The target was a limonene-1,2-epoxide hydrolase domain-containing protein from Sphingomonadaceae.

Target sequence: MGEREESIALKFIGYFRDSWPEDLDAPLQLVSEDCYYQSIVPTTDRICGKAAIKAKWERIKAEYGDQRHDMRGVASSDTLVFTERTDWSHTNGKWVSIPLVAVFEIGPEGKIVAWREYLDGGNVARQIGMDVNDLEQSLRSGAA

Starting minibinder sequence: MRGMTREEVLEFAKKNGVSPFPFEGRDYVDVVVLSLKTDFRVKFRHYYEDPPEDFVRQLAEAVEKVVESQR

All structures and effects described here came from a predictive model, and binding was never measured.

The first mutant changed valine 32 to tryptophan, serine 35 to glutamate and threonine 38 to tyrosine, and was far less likely to bind, by the model. In the starting design, which served as the template, Val32 had no steady target contact, Ser35 grazed target Lys11, and Thr38 made a backbone hydrogen bond to that lysine. The mutant could not be placed reliably, perhaps because the larger side chains did not fit.

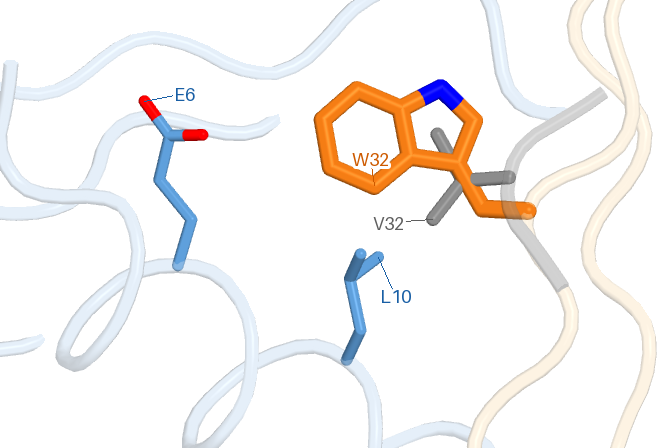
Valine 32 to tryptophan near target Glu6 and Leu10, with the old side chain in gray, the new in orange and target residues in blue. Here and below, any dashes link polar atoms that lie close in one sampled model; the text follows the consensus of the predictions, so the two can differ.

Changing serine 19 to arginine, phenylalanine 21 to valine and leucine 34 to serine was predicted to weaken binding greatly. On the template's first strand, Ser19 hydrogen-bonded to target Arg17, and Phe21 lay against target Leu10, Ile13, Gly14 and Arg17. Leu34, on the second strand, also covered target Leu10. No dependable complex emerged, plausibly because the edits removed hydrophobic surface and brought a positive charge toward an arginine.

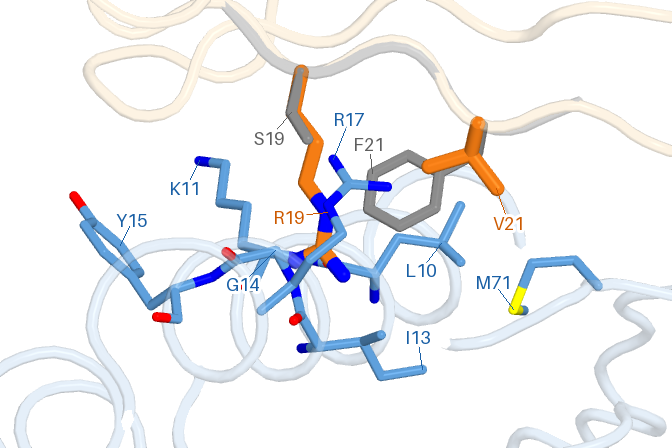
Phenylalanine 21 to valine and serine 19 to arginine, overlaid on the template's pose, with target Leu10, Ile13, Gly14 and Arg17.

A mutant with serine 35 to tryptophan and threonine 38 to tryptophan was expected to have reduced affinity. Both positions lay in the binder loop beside target Lys11. Two bulky rings may have disturbed the loop's backbone hydrogen bond to that residue, although the mutant's placement was too uncertain to tell.

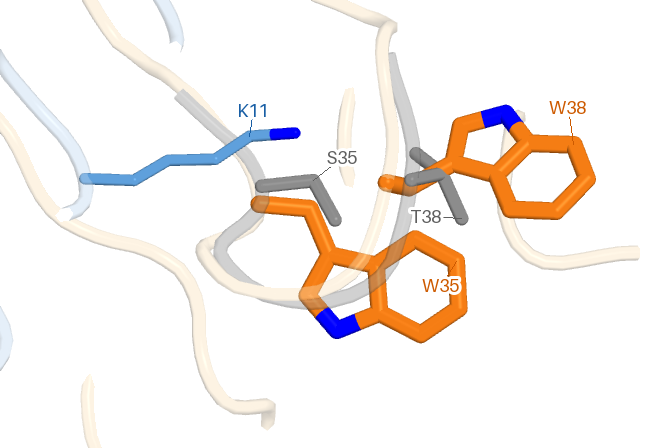
Threonine 38 to tryptophan and serine 35 to tryptophan beside target Lys11.

With leucine 34 to alanine and leucine 36 to lysine, the binder was predicted to bind much more weakly. Leu34 had covered target Leu10, while Leu36 had rested on target Lys11 and Tyr15 and made a backbone hydrogen bond to the tyrosine. The model found no convincing arrangement, suggesting that this helix face needed nonpolar cover or disfavored another lysine near its own.

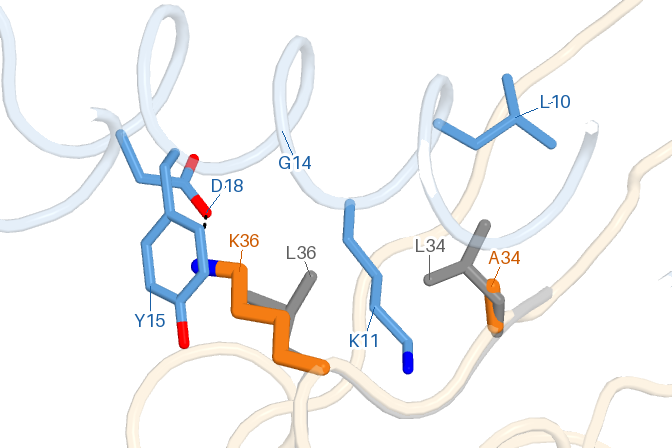
Leucine 36 to lysine and leucine 34 to alanine, with target Leu10, Lys11 and Tyr15.

The pairing of lysine 14 to arginine with proline 20 to lysine was expected to reduce affinity. Lys14, in the binder's first helix, had leaned on target Asp18, whereas Arg14 found no steady partner. Pro20 had made a backbone hydrogen bond to target Arg17, which Lys20 only brushed. Repulsion between the new lysine and Arg17 may have contributed.

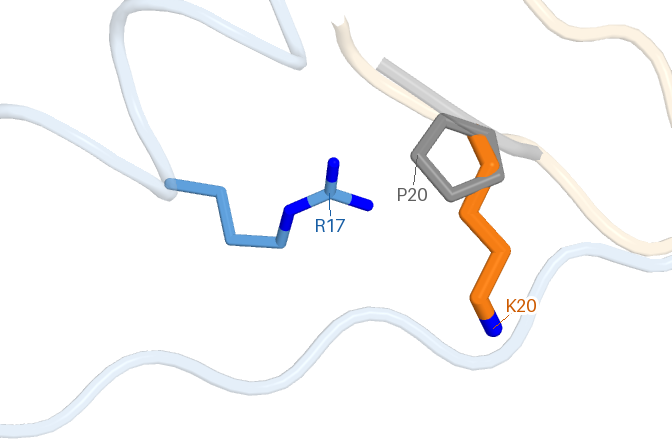
Proline 20 to lysine beside target Arg17.

Glutamate 24 to tryptophan, together with arginine 41 to serine, left predicted binding about the same. Position 24 only skimmed target Met71 and Arg72 with either side chain. Arg41, on the third strand, had formed a salt bridge with target Glu3 and hydrogen bonds to its backbone and to Ser7. Ser41 kept none of these, while binder Phe21 gained contact with target Met71. The arginine's polar contacts thus appeared dispensable, or their loss was offset.

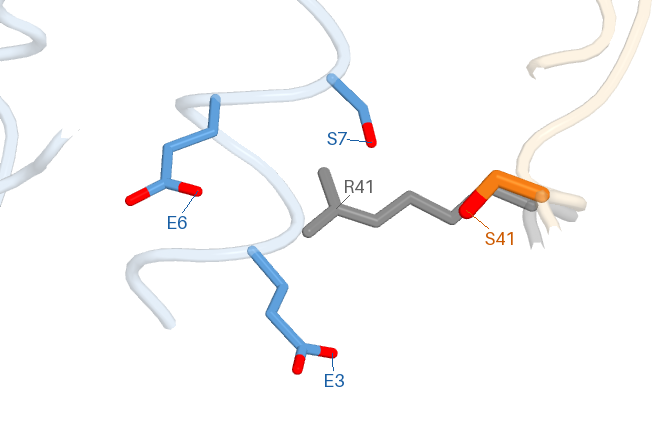
Arginine 41 to serine, with target Glu3, Glu6 and Ser7.

Changing proline 20 to glutamate and phenylalanine 21 to tryptophan was predicted to strengthen binding greatly. Glu20 kept the backbone hydrogen bond to target Arg17 and added a salt bridge. Trp21 retained the phenylalanine's contacts, reached target His69 and Met71, and hydrogen-bonded to the backbone of target Leu10. Its larger ring, with an NH that phenylalanine lacks, seemed well suited to this site. Binder Ser35 gained a backbone hydrogen bond to target Lys11, though Leu36 lost its bond to target Tyr15 and Asp39 its salt bridge with target Lys11. This mutant became the template.

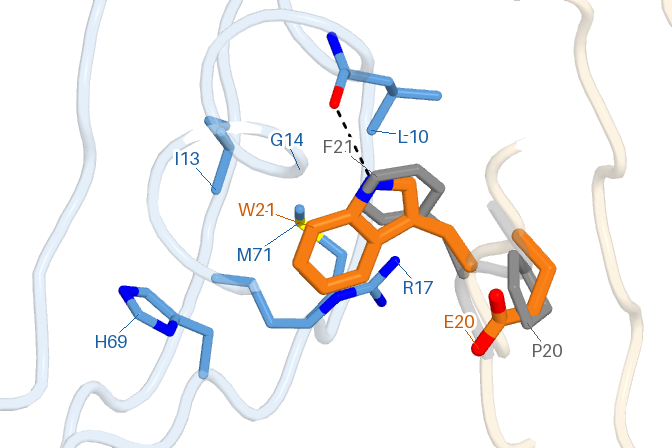
Phenylalanine 21 to tryptophan and proline 20 to glutamate, with target Leu10, Arg17, His69 and Met71.

The mutant carrying serine 19 to glycine and proline 22 to isoleucine was much less likely to bind, by the model. Gly19 gave up the serine's hydrogen bond to target Arg17, while position 22 remained in marginal contact with target Met71. Besides removing a hydroxyl, the edits may have loosened the backbone on both sides of binder Trp21.

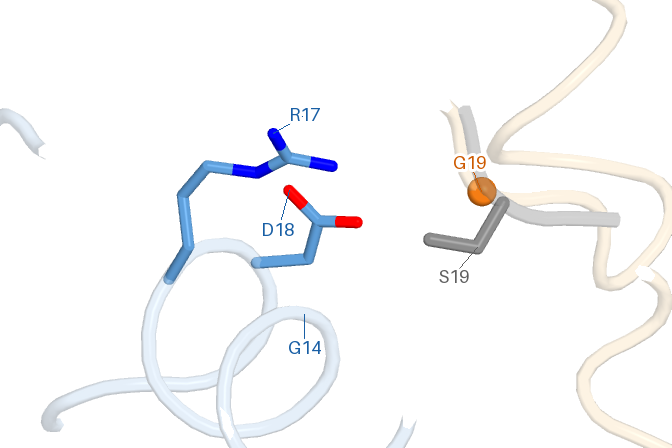
Serine 19 to glycine, with target Gly14, Arg17 and Asp18.

Serine 35 to tryptophan, leucine 36 to glutamate and arginine 41 to tyrosine were together expected to reduce affinity sharply. Trp35 preserved the backbone hydrogen bond to target Lys11, and Tyr41 traded the salt bridge with target Glu3 for a hydrogen bond to Glu6. Glu36, however, scarcely reached target Lys11 and Tyr15, which the leucine had covered. Target Arg17 also lost its hydrogen bond with binder Ser19 and salt bridge with binder Glu20. New contacts from binder Asp39 to target Arg4 and Ser7 apparently did not compensate.

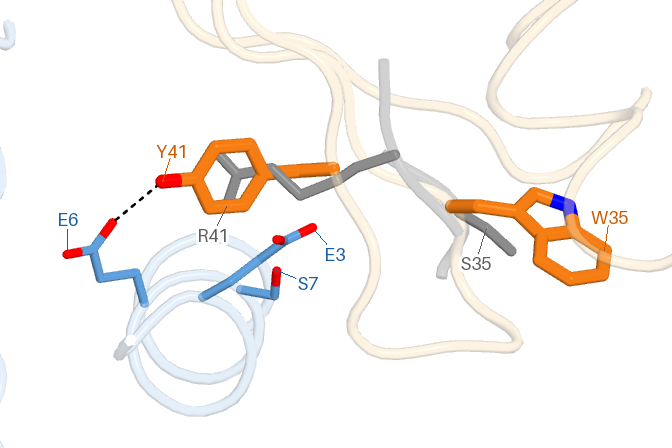
Arginine 41 to tyrosine and serine 35 to tryptophan, with target Glu3, Glu6 and Ser7.

Combining leucine 36 to proline, aspartate 39 to methionine and arginine 41 to glycine gave a binder predicted to bind far more weakly. The edits replaced the side chains facing target Lys11 and Tyr15, Arg4, and Glu3 and Ser7, respectively. No reliable complex was obtained. Proline in the loop and glycine in the strand could each have distorted the binder.

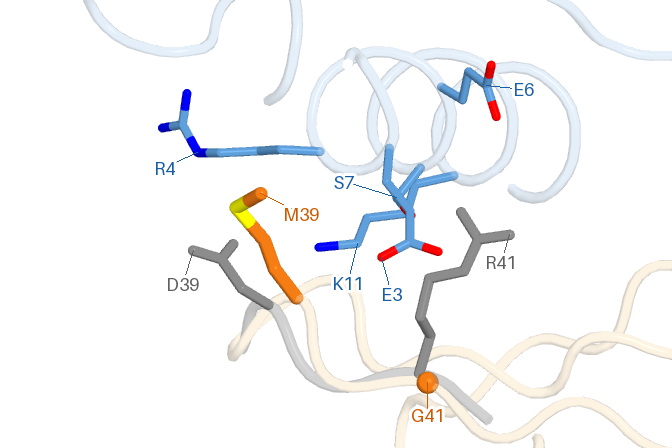
Aspartate 39 to methionine and arginine 41 to glycine, overlaid on the template's pose, with target Glu3, Arg4 and Ser7.

Leucine 10 to valine with glutamate 20 to alanine was expected to enhance affinity. Binder position 10, in the first helix, had no steady target contact before or after. Ala20 lost the salt bridge with target Arg17 but kept the backbone hydrogen bond, and binder Leu34 shifted from target Lys11 toward Ser7. These contacts did not explain the gain, but they suggested that the earlier improvement had owed more to Trp21 than to the salt bridge. Both edits entered the template.

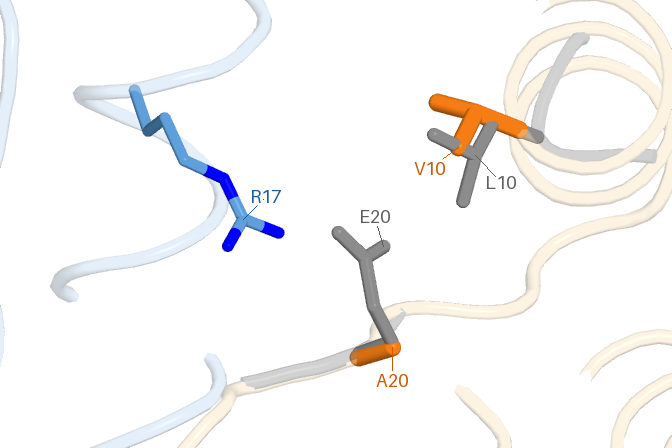
Glutamate 20 to alanine and leucine 10 to valine, with target Arg17.

The edits lysine 14 to aspartate and serine 35 to alanine were predicted to weaken binding substantially. Lys14 had formed a salt bridge with target Asp18, so Asp14 put like charges together, whereas Ala35 kept the backbone hydrogen bond to target Lys11. Binder Trp21 also lost its hydrogen bond to target Leu10 and its contact with His69, and binder Leu36 left target Lys11. Charge repulsion was the likeliest cause, and it apparently outweighed new contacts with target Arg4, Glu6 and Arg17.

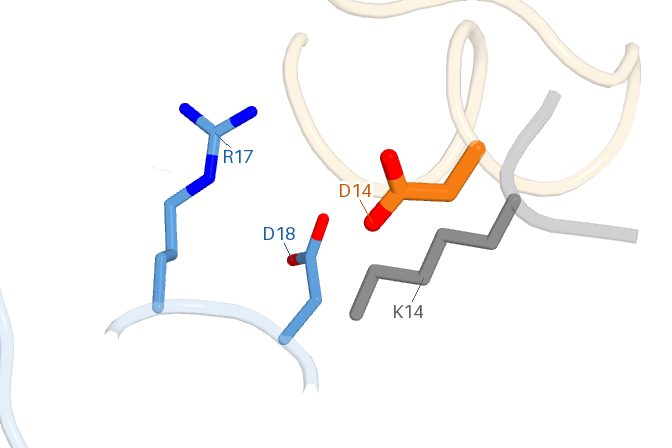
Lysine 14 to aspartate, with target Arg17 and Asp18.

A mutant with phenylalanine 23 to methionine, valine 32 to isoleucine and glutamine 70 to glutamate was more likely to bind, by the model. Flexible Met23 lay along the target strand from Met71 to Val74, adding Arg72 but leaving Leu10. The slightly longer Ile32 now reached target Leu10, so the pair may have shared this surface better. Binder Glu70, in the second helix, had no steady contact. Binder Arg6 gained a salt bridge with target Asp70 and Val10 touched target Arg17, while Lys14 lost its salt bridge with target Asp18 and Arg41 its hydrogen bond to the target Glu3 backbone. All three edits were carried into the template.

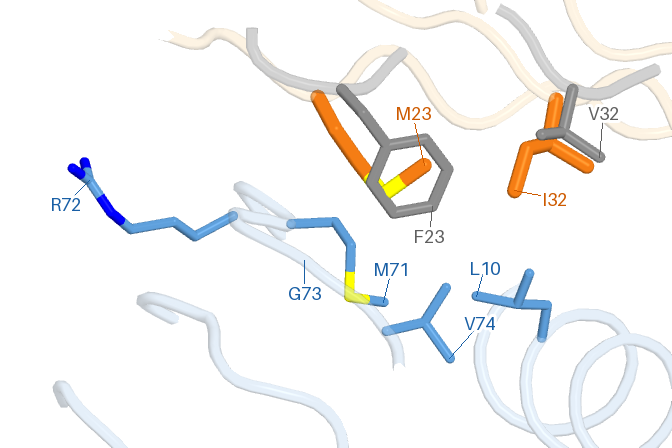
Phenylalanine 23 to methionine and valine 32 to isoleucine, with target Leu10 and Met71 through Val74.

Predicted affinity was essentially unchanged by valine 10 to alanine and lysine 14 to arginine. Ala10 still touched target Arg17. Arg14 stayed against target Asp18, although without the lysine's hydrogen bond to its backbone, and binder Glu7 gained a salt bridge with target Arg68. A small residue at 10 and either basic residue at 14 seemed acceptable here, but the template was retained.

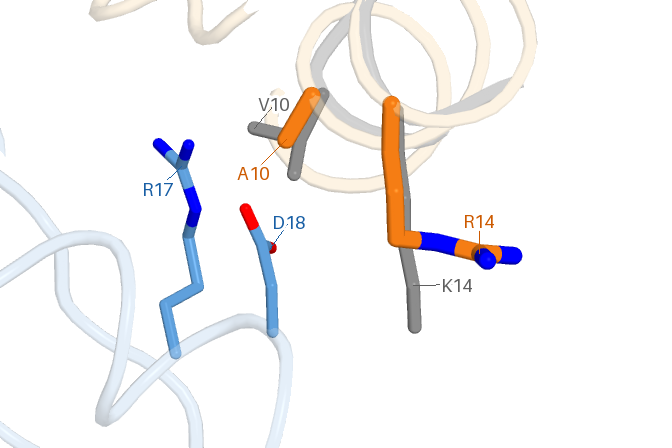
Valine 10 to alanine and lysine 14 to arginine, with target Arg17 and Asp18.

With valine 10 to tryptophan and serine 19 to aspartate, the binder was predicted to bind more weakly. Trp10 contacted target Arg17, as valine had. Asp19 replaced the serine's hydrogen bond to Arg17 with a salt bridge, but also sat close to negatively charged target Asp18. Binder Lys14 lost its hold on Asp18, and Ala20 its backbone hydrogen bond to Arg17. Repulsion or crowding may have outweighed new contacts with target Arg68 and Lys11.

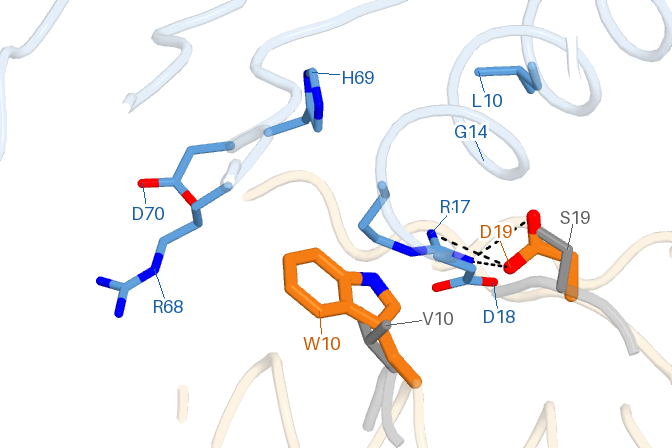
Valine 10 to tryptophan and serine 19 to aspartate, with target Arg17, Asp18 and Arg68.

Changing methionine 1 to leucine and tryptophan 21 to phenylalanine was expected to reduce affinity. Position 1 had no steady target contact in either form. Phe21 still covered target Leu10, Ile13, Gly14 and Met71, but lost Arg17, His69 and the hydrogen bond to the Leu10 backbone. Hydrogen bonds from binder Lys14 to target Asp18 and from Ser35 to target Lys11 also disappeared. Losing the indole ring was the probable cause.

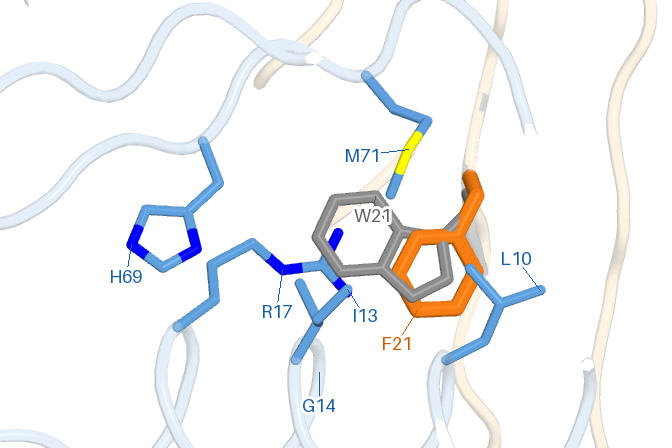
Tryptophan 21 to phenylalanine, with target Leu10, Arg17, His69 and Met71.

Lysine 14 to leucine, tryptophan 21 to leucine and serine 35 to aspartate made the binder far less likely to bind, by the model. The original residues had hydrogen-bonded to target Asp18, Leu10 and Lys11, respectively, and the mutant had no well-defined position on the target. Leucine probably could not fill the tryptophan's site, although the other edits may have shared the blame.

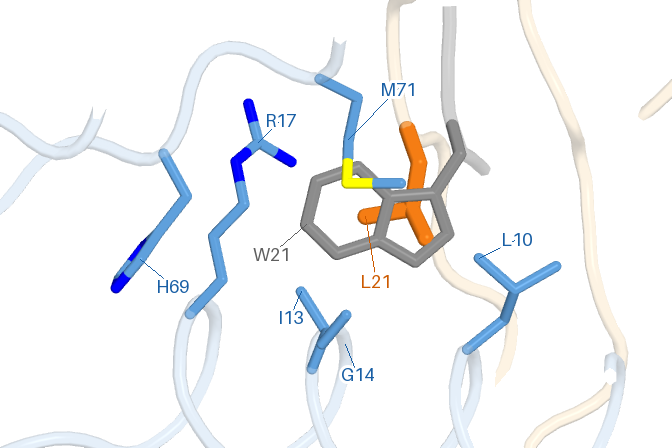
Tryptophan 21 to leucine, with target Leu10, Ile13, Gly14, Arg17, His69 and Met71.

A large reduction in affinity was expected from methionine 23 to glutamine, leucine 34 to lysine and arginine 41 to tyrosine. Met23 had covered target Met71 through Val74, Leu34 had covered target Ser7 and Leu10, and Arg41 had by now paired with target Glu6. The model could not settle on a complex, consistent with polar side chains being poorly suited to the largely hydrophobic sites at 23 and 34.

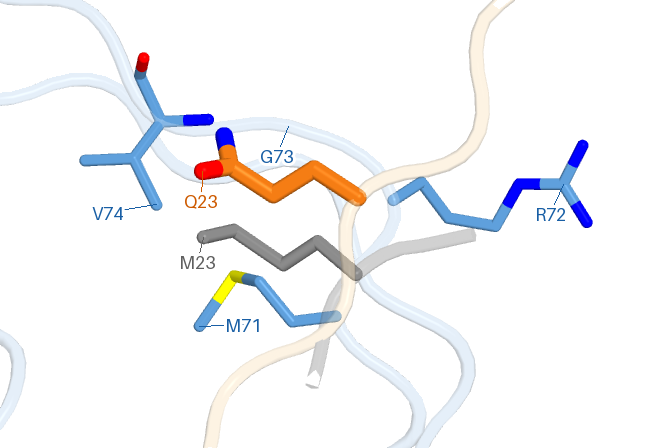
Methionine 23 to glutamine, with target Met71, Arg72, Gly73 and Val74.

The combination of arginine 6 to alanine, valine 10 to methionine and arginine 41 to glutamine was predicted to weaken binding. Ala6 lost the salt bridge with target Asp70, Gln41 lost the one with target Glu6, and Met10 kept the contact with target Arg17. Since an earlier mutant had tolerated losing Arg41, position 6 was a plausible cause, though it was never edited alone.

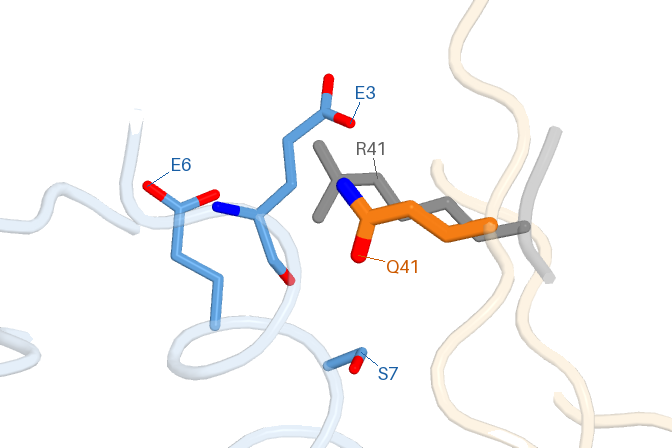
Arginine 41 to glutamine, with target Glu3, Glu6 and Ser7.

The best design overall therefore carried leucine 10 to valine, proline 20 to alanine, phenylalanine 21 to tryptophan, phenylalanine 23 to methionine, valine 32 to isoleucine and glutamine 70 to glutamate. It was predicted to bind much more tightly than the starting design, with a confidently modelled interface.

Final sequence: MRGMTREEVVEFAKKNGVSAWPMEGRDYVDVIVLSLKTDFRVKFRHYYEDPPEDFVRQLAEAVEKVVESER

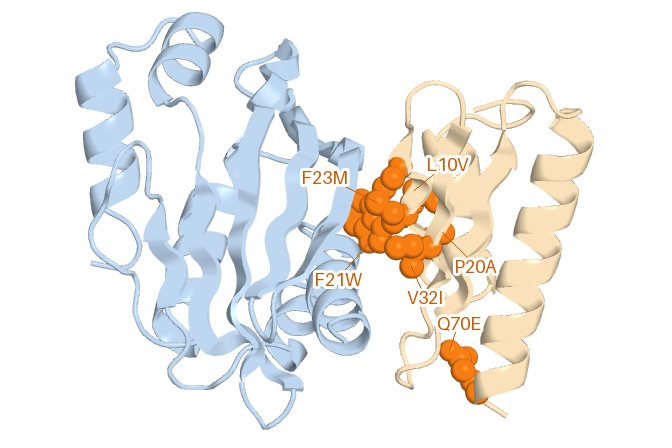
The final complex, with the target in pale blue, the binder in pale orange and side chains that differ from the start as orange spheres.

The predictions favored a hydrophobic center built around tryptophan at binder position 21, lying between the target's helix and its His69 and Met71, and hydrogen-bonding to the backbone of target Leu10. Around it they favored nonpolar side chains: Met23 along target Met71 to Val74, Ile32 and Leu34 over target Leu10, and Leu36 on target Tyr15. At the rim, they favored serine at 19 and a backbone hydrogen bond from 20 for target Arg17, a basic residue at 14 for target Asp18 and, more tentatively, arginine at 6 for target Asp70. Small residues sufficed at 10 and 20, and Arg41 appeared less essential than its contacts implied.

Mutants fared worse in the model when they included a smaller residue at 21, polar residues at 23, 34 or 36, or bulky ones at 35 and 38, where the loop's backbone met target Lys11. The same held for negative charge near target Asp18 and positive charge at 19 or 20 beside target Arg17. Because every mutant combined several edits, these preferences remained inferences from the pattern as a whole.